The binder covered a largely hydrophobic surface of a bacterial oxidoreductase, where an exposed β-strand edge lay between two helices, with loops at the rim.

Target: MVGYDGSEFFFILKIQHKFVPTLLKQNSPSAIVNLGSKEGITTPPGNVGYSVSKAAIKVLTEQLAHELREISNHQVTAHLLVPGYTWTPMNFPNADFSQPNQKPDAPWSTKELMHFFEKSLLNDDFYIVGLDNEVTAEIDERRMEWSIGDIINNRPALSRWHRKYKDEFNEFLSQ

Starting minibinder: DIEEAILKLNFDEDGKPYERNVILISSPEIDREFRSWLYLAFSDKGSDIRVILISLDEENGKIIVRLVS

In silico complex, binder last:
């Protein structure tokens, strides 16, 4: 089922292929935003299909942004939105969102994410990496540095979750 | 028809292009996080950005283009 279970990626690719020429012809200022995930960047074990789909969307969006820089005279741009931990029904299926006092401190509210997203678009940021109140920006950055370091330092795949690398990873985060 | 829908949404009634159109592409089959965030984030009127959602209607397989902000 991997081919069809990757349908989000292929849907986006197909639609984007149809829409981009139209946006360019219309000469209308547009920002194309695809929804990524930190799971498509650091790819934790346990949800292979989701990680593959979000990694594919990241690469697709990066390629699109590069191509648009060459051909659109800055009229059409592409962006990758990567939410942090966010107060949403998907993350909190048992919560009553009509009750304002139920949100725990750790996730951002959707309004916080929306305002960050709007600010990031005005700043023309490509990577729109939302945060939360639990994981600092510095920790996120160290996690991503460690992840790409698997290739650079020839460590085992997903070494962050490898028993023999546990202490080294935790020490790396504290630096 | 998708091209016609984009044209109708990108230009105002006088034929002038809106200054910035944000185009989000979502598959309702897979990205529940995106839909949850989208509805909650933009349900409150007053957003300064114009958001156009392109999605797939799961019941009939047709592509939907709509203004959500």
């Amino acid at each position: 089922m991997v081919g069809y279970d990757g349908s989000e990626f292929f849907f986006i690719l197909k639609i984007q292929h149809k829409f981009v020429p139209t946006l360019l012809k219309q000469n209308s200022p547009s920002a194309i935003v695809n929804l990524g995930s930190k799971e498509g960047i650091t790819t934790p074990p346990g949800n292979v299909g989701y990680s593959v789909s979000k990694a594919a969307i990241k690469v697709l969006t990066e390629q699109l942004a590069h191509e648009l820089r060459e051909i659109s005279n800055h009229q059409v741009t592409a962006h990758l939105l990567v939410p942090g931990y966010t107060w949403t029904p998907m993350n909190f299926p048992n919560a009553d969102f009509s009750q304002p006092n139920q949100k725990p401190d750790a996730p951002w509210s959707t309004k916080e994410l929306m305002h960050f997203f709007e600010k990031s678009l005005l700043n023309d940021d490509f990577y729109i990496v939302g945060l939360d109140n639990e994981v600092t920006a510095e920790i996120d950055e160290r996690r991503m540095e460690w992840s790409i370091g698997d290739i650079i330092n020839n460590r085992p795949a997903l070494s962050r979750w490898h028993r023999k690398y546990k202490d080294e990873f935790n020490e790396f985060l504290s630096q | 028809d998708i091209e016609e829908a984009i044209l109708k949404l990108n230009f105002d009634e006088d034929g002038k292009p809106y200054e910035r159109n944000v185009i989000l592409i979502s598959s309702p089959e897979i990205d529940r996080e995106f839909r949850s965030w989208l509805y909650l984030a933009f349900s409150d009127k007053g957003s300064d950005i114009r958001v156009i959602l392109i999605s797939l209607d799961e019941e009939n397989g047709k592509i939907i283009v709509r203004l959500v902000s």

The binder's first strand paired with target Ala31 and Val33. Its first helix lay against target Phe19 and Thr22, and its second reached from the loop around target Pro89 to the helix bearing Met114 and Phe117. Every structure and binding outcome here came from prediction, and nothing was measured. Substitutions always refer to the binder.

## Design 1: positions 23 and 27

Valine in place of Ile23, with aspartate in place of Ser27, was predicted to weaken binding. Ile23 had paired with the target strand and touched target Leu23, while Ser27 had met target Glu8. The variant could not be placed reliably, leaving the cause unclear, and the start remained the running best.

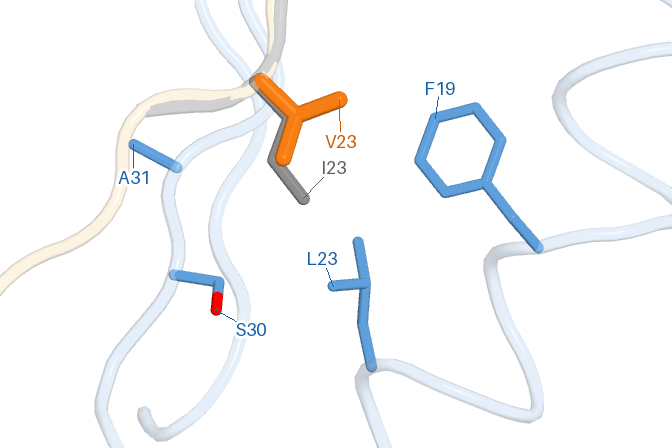
Valine in place of Ile23 near target Phe19, Leu23, Ser30 and Ala31, with the old side chain gray, the new one orange and target residues blue. Throughout, dashed lines are the polar contacts of just the one model drawn; the text goes by what most predictions agree on, which may be fewer bonds.

## Design 2: positions 24, 33, 37 and 48

Phenylalanine in place of Leu24, isoleucine in place of Glu33, alanine in place of Trp37 and arginine in place of Asp48 gave a large predicted gain. The binder shifted, and Ile25 gained a backbone hydrogen bond to target Val33. Phe24 reached target Leu81, Ile33 lay against target Thr88 and Pro89, and Ala37 met target Thr110 and Met114. Arg48 made no lasting contact. Removing the bulky tryptophan may have let the helix reseat, but no substitution was isolated. All four were carried forward.

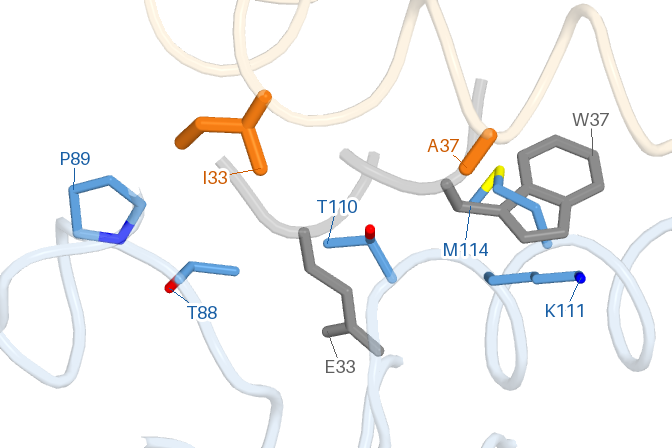
Alanine in place of Trp37 and isoleucine in place of Glu33 near target Pro89, Thr110 and Met114, with the old binder laid onto the new pose.

## Design 3: positions 3, 22, 24 and 33

Predicted binding was reduced by lysine in place of Glu3, methionine in place of Val22, isoleucine in place of Phe24 and methionine in place of Ile33. Lys3 still met target Thr22, and Met22 traded target Leu121 for Val33. Ile24 and Met33 only grazed the target, so looser packing may explain the loss.

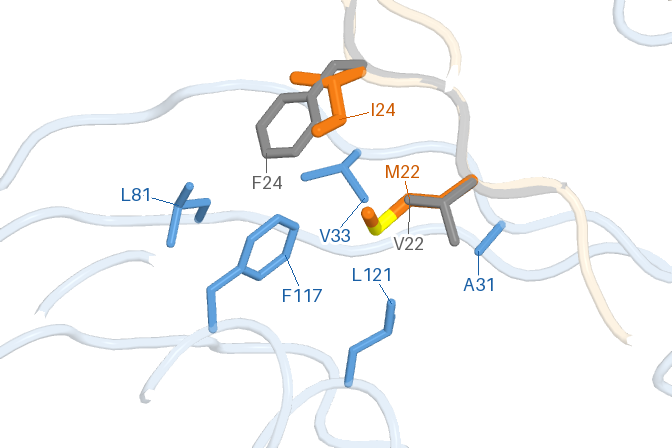
Methionine in place of Val22 and isoleucine in place of Phe24, near target Val33, Leu81, Phe117 and Leu121.

## Design 4: positions 45 and 58

Serine in place of Lys45 and lysine in place of Glu58 were predicted to strengthen binding. Position 45 still only brushed target Glu118, but Lys58 formed a hydrogen bond to target Ser7. A positive charge plausibly suited this corner, near target Asp5. Both substitutions joined the running best.

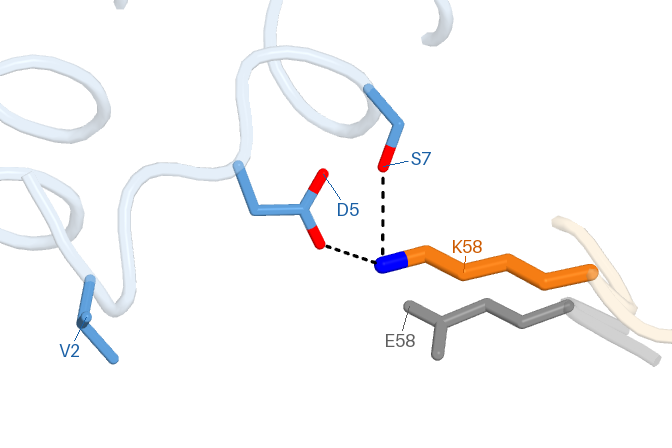
Lysine in place of Glu58, near target Val2, Asp5 and Ser7.

## Design 5: positions 22 and 24

Tyrosine in place of both Val22 and Phe24 brought a large predicted loss. The old residues had touched target Leu121, Val33, Leu81 and Phe117, and no dependable arrangement emerged for the new ones. Extra bulk and polar hydroxyls may have fitted this hydrophobic patch poorly.

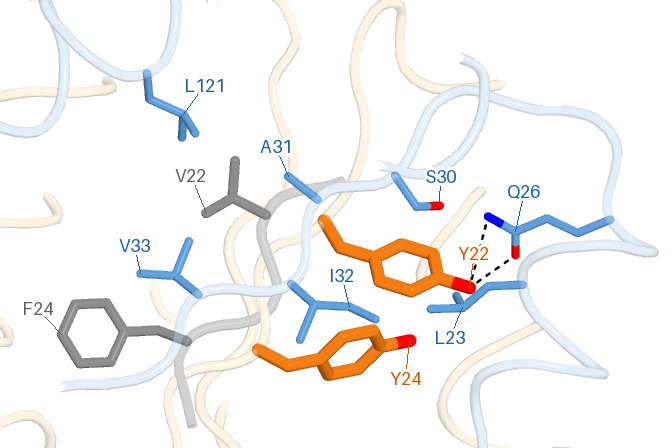
Tyrosine in place of Val22 and Phe24, near target Ala31, Val33 and Leu121.

## Design 6: positions 33 and 42

With leucine in place of Ile33 and methionine in place of Phe42, the design ranked far lower. Leu33 kept target Pro89 and exchanged Thr88 for Met90. Met42 retained target Glu118 but lost Phe117 and Leu121, suggesting that the aromatic ring had covered this helix better.

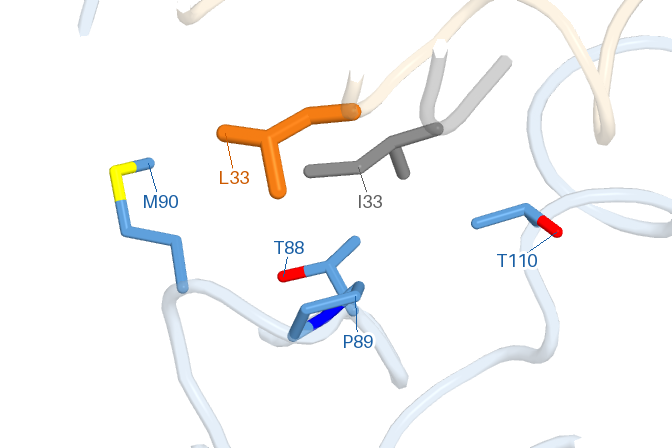
Leucine in place of Ile33, near target Thr88, Pro89 and Met90.

## Design 7: positions 23 and 56

Asparagine in place of Ile23 and isoleucine in place of Leu56 were predicted to weaken binding greatly. The binder docked differently: Asn23 lost the strand pairing, and Ile56 lay at target Ser28 and Pro29 instead of Phe11. A polar residue at the center of the strand was a plausible cause.

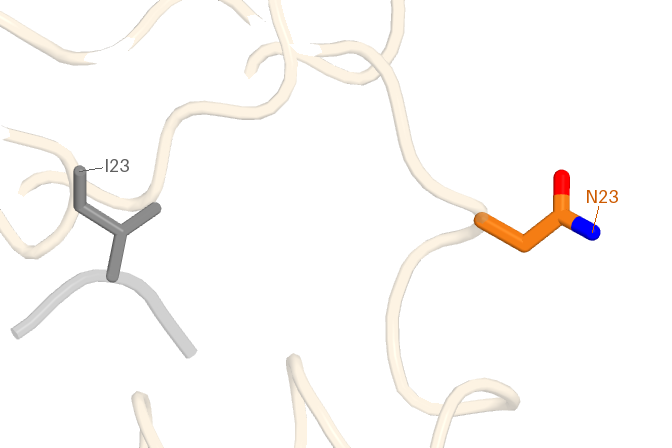
Asparagine in place of Ile23, with the old binder laid onto the new pose.

## Design 8: positions 22 and 45

A large predicted loss followed glutamine in place of Val22 and asparagine in place of Ser45. The pose changed, and neither new residue held a contact. Since Ser45 had hardly touched the target, losing valine's hydrophobic contact with target Leu121 seemed the likelier explanation.

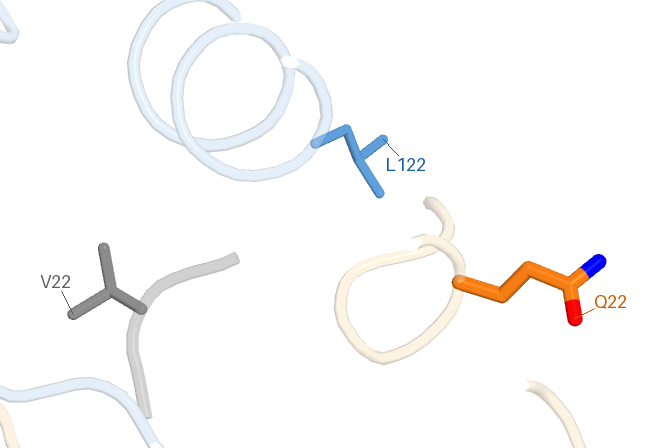
Glutamine in place of Val22 near target Leu122, with the old binder laid onto the new pose.

## Design 9: position 34

Threonine in place of Phe34 was predicted to bind worse. The ring had spanned target Thr86, Thr110, Leu113 and Met114, whereas threonine reached only Met114. This lone substitution suggested that the pocket needed a large hydrophobic side chain.

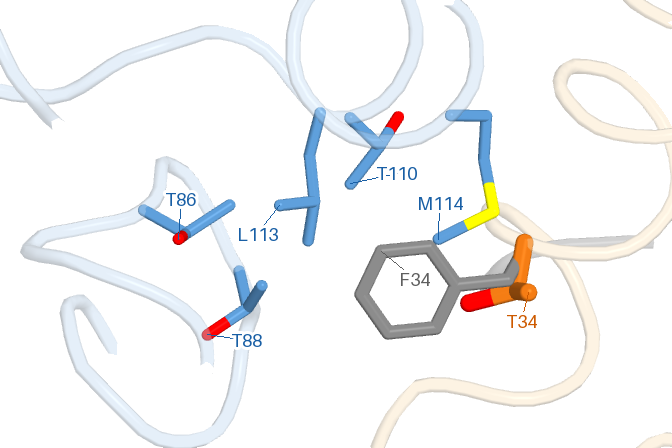
Threonine in place of Phe34, near target Thr86, Thr110, Leu113 and Met114.

## Design 10: position 21

Phenylalanine in place of Asn21 improved predicted binding. The backbone hydrogen bonds to target Pro29 and Ala31 persisted, while the side chain gave up a hydrogen bond to target Ser30 and gained contact with Leu23. Covering that leucine apparently outweighed the lost bond, and this became the running best.

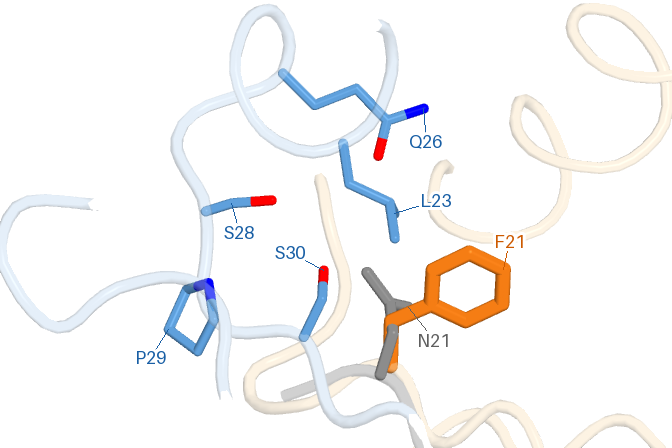
Phenylalanine in place of Asn21, near target Leu23, Gln26 and Ser30.

## Design 11: position 23

Phenylalanine in place of Ile23 sharply reduced predicted binding. Strand pairing and contact with target Leu23 survived, but the ring met target Ser30 instead of Phe19. Binder Glu3 and Leu7 also lost target Phe19, so the larger side chain may have displaced the first helix.

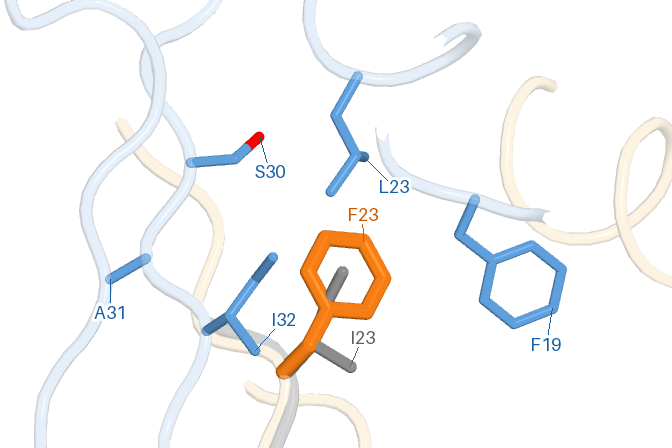
Phenylalanine in place of Ile23, near target Phe19, Leu23 and Ser30.

## Design 12: positions 38 and 40

The design with valine in place of Leu38 and phenylalanine in place of Leu40 ranked much lower. The shorter Val38 kept target Met114 but lost Phe117. Phe40 gained contact with target Lys111, which probably could not compensate for the thinner hydrophobic packing.

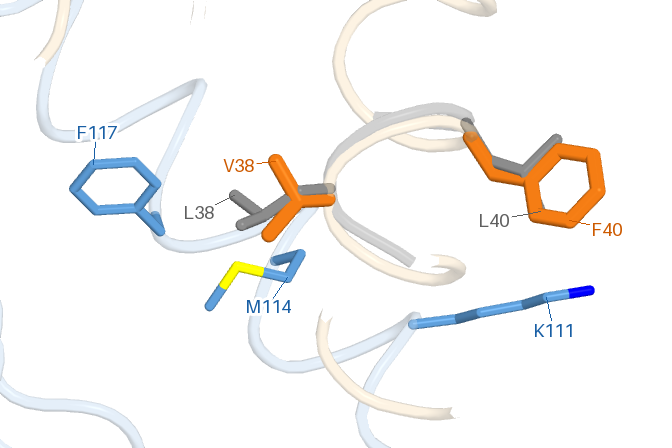
Valine in place of Leu38 and phenylalanine in place of Leu40, near target Lys111, Met114 and Phe117.

## Design 13: positions 11 and 56

Tyrosine in place of both Phe11 and Leu56 left predicted binding about the same. Tyr11 still touched target Gln26, and Tyr56 still touched target Phe11. These sites seemed to have room for tyrosine, but neither substitution was kept.

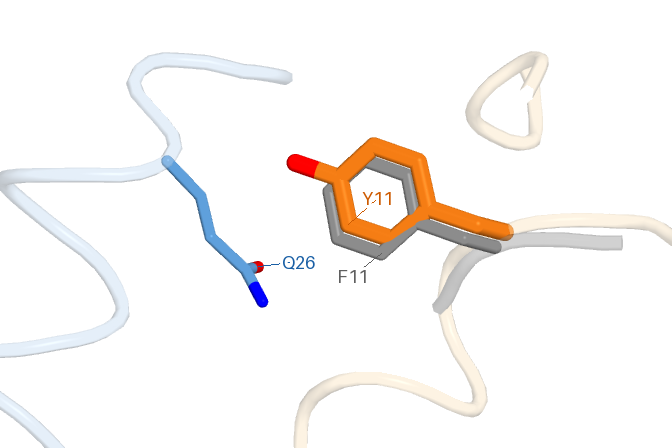
Tyrosine in place of binder Phe11, near target Gln26.

## Design 14: positions 24 and 45

Leucine in place of Phe24 and tyrosine in place of Ser45 produced a predicted gain. Leu24, the starting residue, kept target Val33 but gave up Leu81 and Phe117. Tyr45 reached target Leu122, and Ile25 added a backbone hydrogen bond to target Leu35. Either the new hydrophobic contact or the extended pairing could have helped, and both substitutions were carried forward.

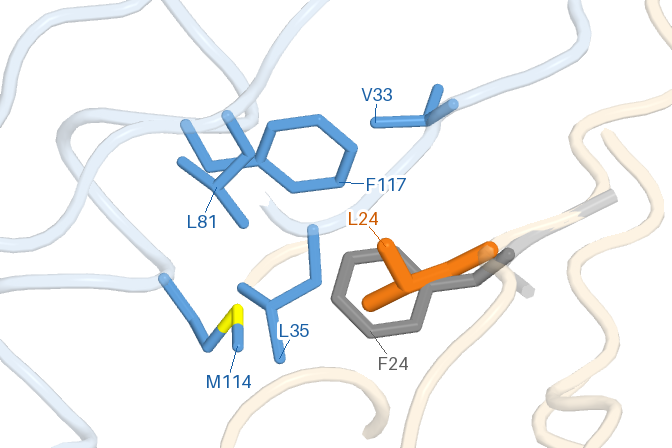
Leucine in place of Phe24, near target Val33, Leu35, Leu81 and Phe117.

## Design 15: positions 21 and 56

Isoleucine in place of Phe21, together with asparagine in place of Leu56, was predicted to bind far worse. Ile21 preserved the backbone pairing but lost target Leu23, and Asn56 set a polar amide against target Phe11. Either could have weakened the hydrophobic packing.

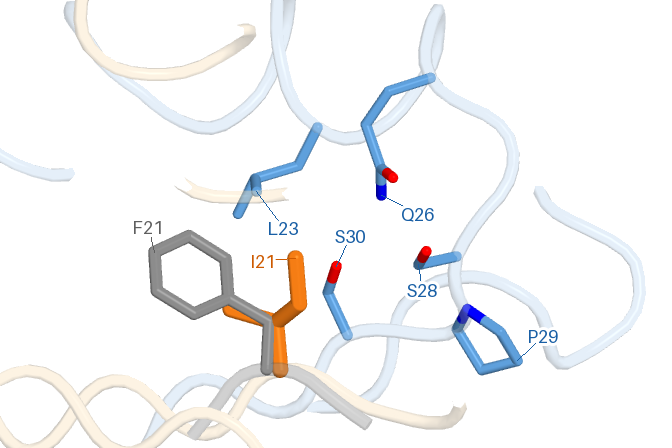
Isoleucine in place of Phe21, near target Leu23, Ser28 and Ser30.

## Design 16: position 17

Leucine in place of Pro17 caused a large predicted loss. Proline had rested against target Ser28, and the variant's placement was too uncertain to interpret. Proline's rigidity may have shaped the loop leading into the pairing strand.

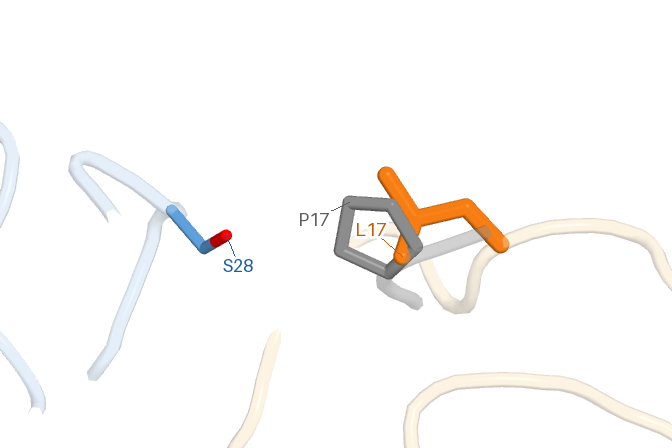
Leucine in place of Pro17, near target Ser28.

## Design 17: positions 27 and 33

Predicted binding was essentially unchanged with aspartate in place of Ser27 and glutamate in place of Ile33. Asp27 came against target Glu8, while Glu33 lost target Pro89 and only skimmed Phe97 and Thr110. Isoleucine therefore seemed dispensable here, though the running best stayed as it was.

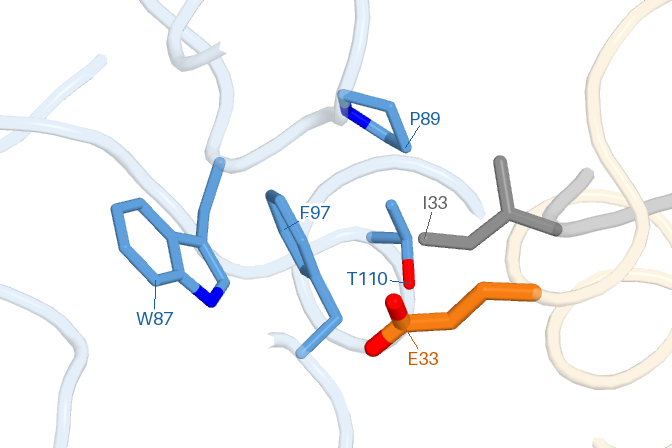
Glutamate in place of Ile33, near target Pro89, Phe97 and Thr110.

## Design 18: positions 10 and 27

Phenylalanine in place of Asn10 and aspartate in place of Ser27 ranked far lower. Phe10 exchanged hydrogen bonds to target Gln26 and Ser28 for contact with Phe19, Thr22 and Leu23. Asp27 formed a salt bridge with target Lys54 but lay near the like-charged Glu8. Because design 17 had tolerated Asp27, position 10 was the stronger suspect.

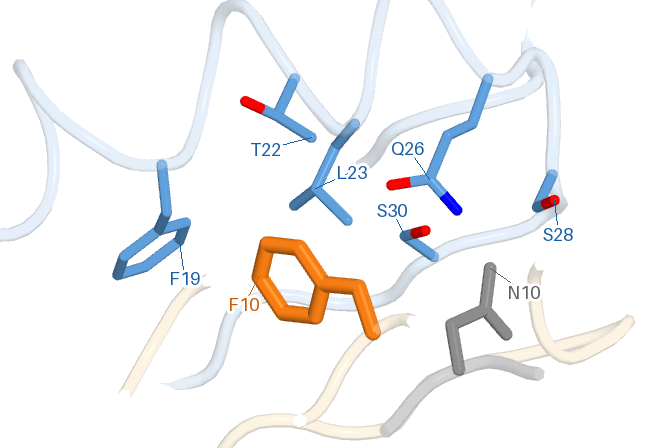
Phenylalanine in place of Asn10, near target Phe19, Leu23, Gln26 and Ser28.

## What the predictions favored

Design 14 was the best overall, with a confidently modelled interface and a large predicted gain over the start.

Final minibinder: DIEEAILKLNFDEDGKPYERFVILISSPEIDRIFRSALYLAFSDYGSRIRVILISLDKENGKIIVRLVS

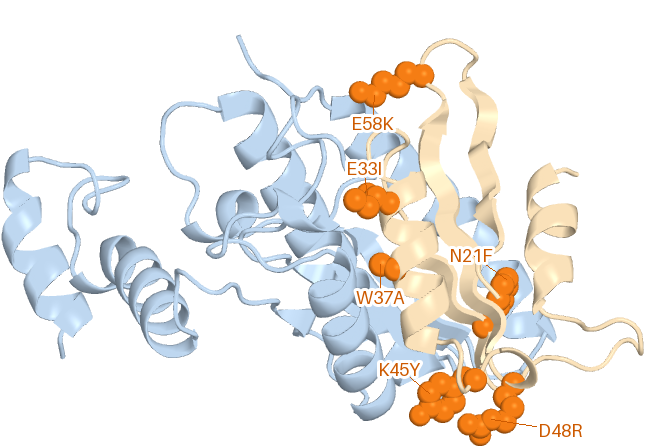
The final complex, with the target pale blue, the binder pale orange and side chains that differ from the start as orange spheres.

The predictions favored a binder strand paired with the target from Pro29 to Leu35 and lined with hydrophobic side chains: phenylalanine at 21, valine at 22, isoleucine at 23 and 25, and leucine at 24. On the second helix, they favored large hydrophobic residues at 34, 38 and 42 against target Leu113, Met114 and Phe117, alongside a small Ala37.

At the rim, the preferred binder had Asn10 for hydrogen bonds, Pro17 in the loop, Tyr45 against target Leu122 and Lys58 forming a salt bridge with target Asp5. Only positions 17, 21, 23 and 34 were tested alone, so the other preferences were less certain. The predictions argued against polar or oversized residues at 22 and 23, smaller ones at 34 and 38, and giving up Asn10, Pro17 or the ring at 42.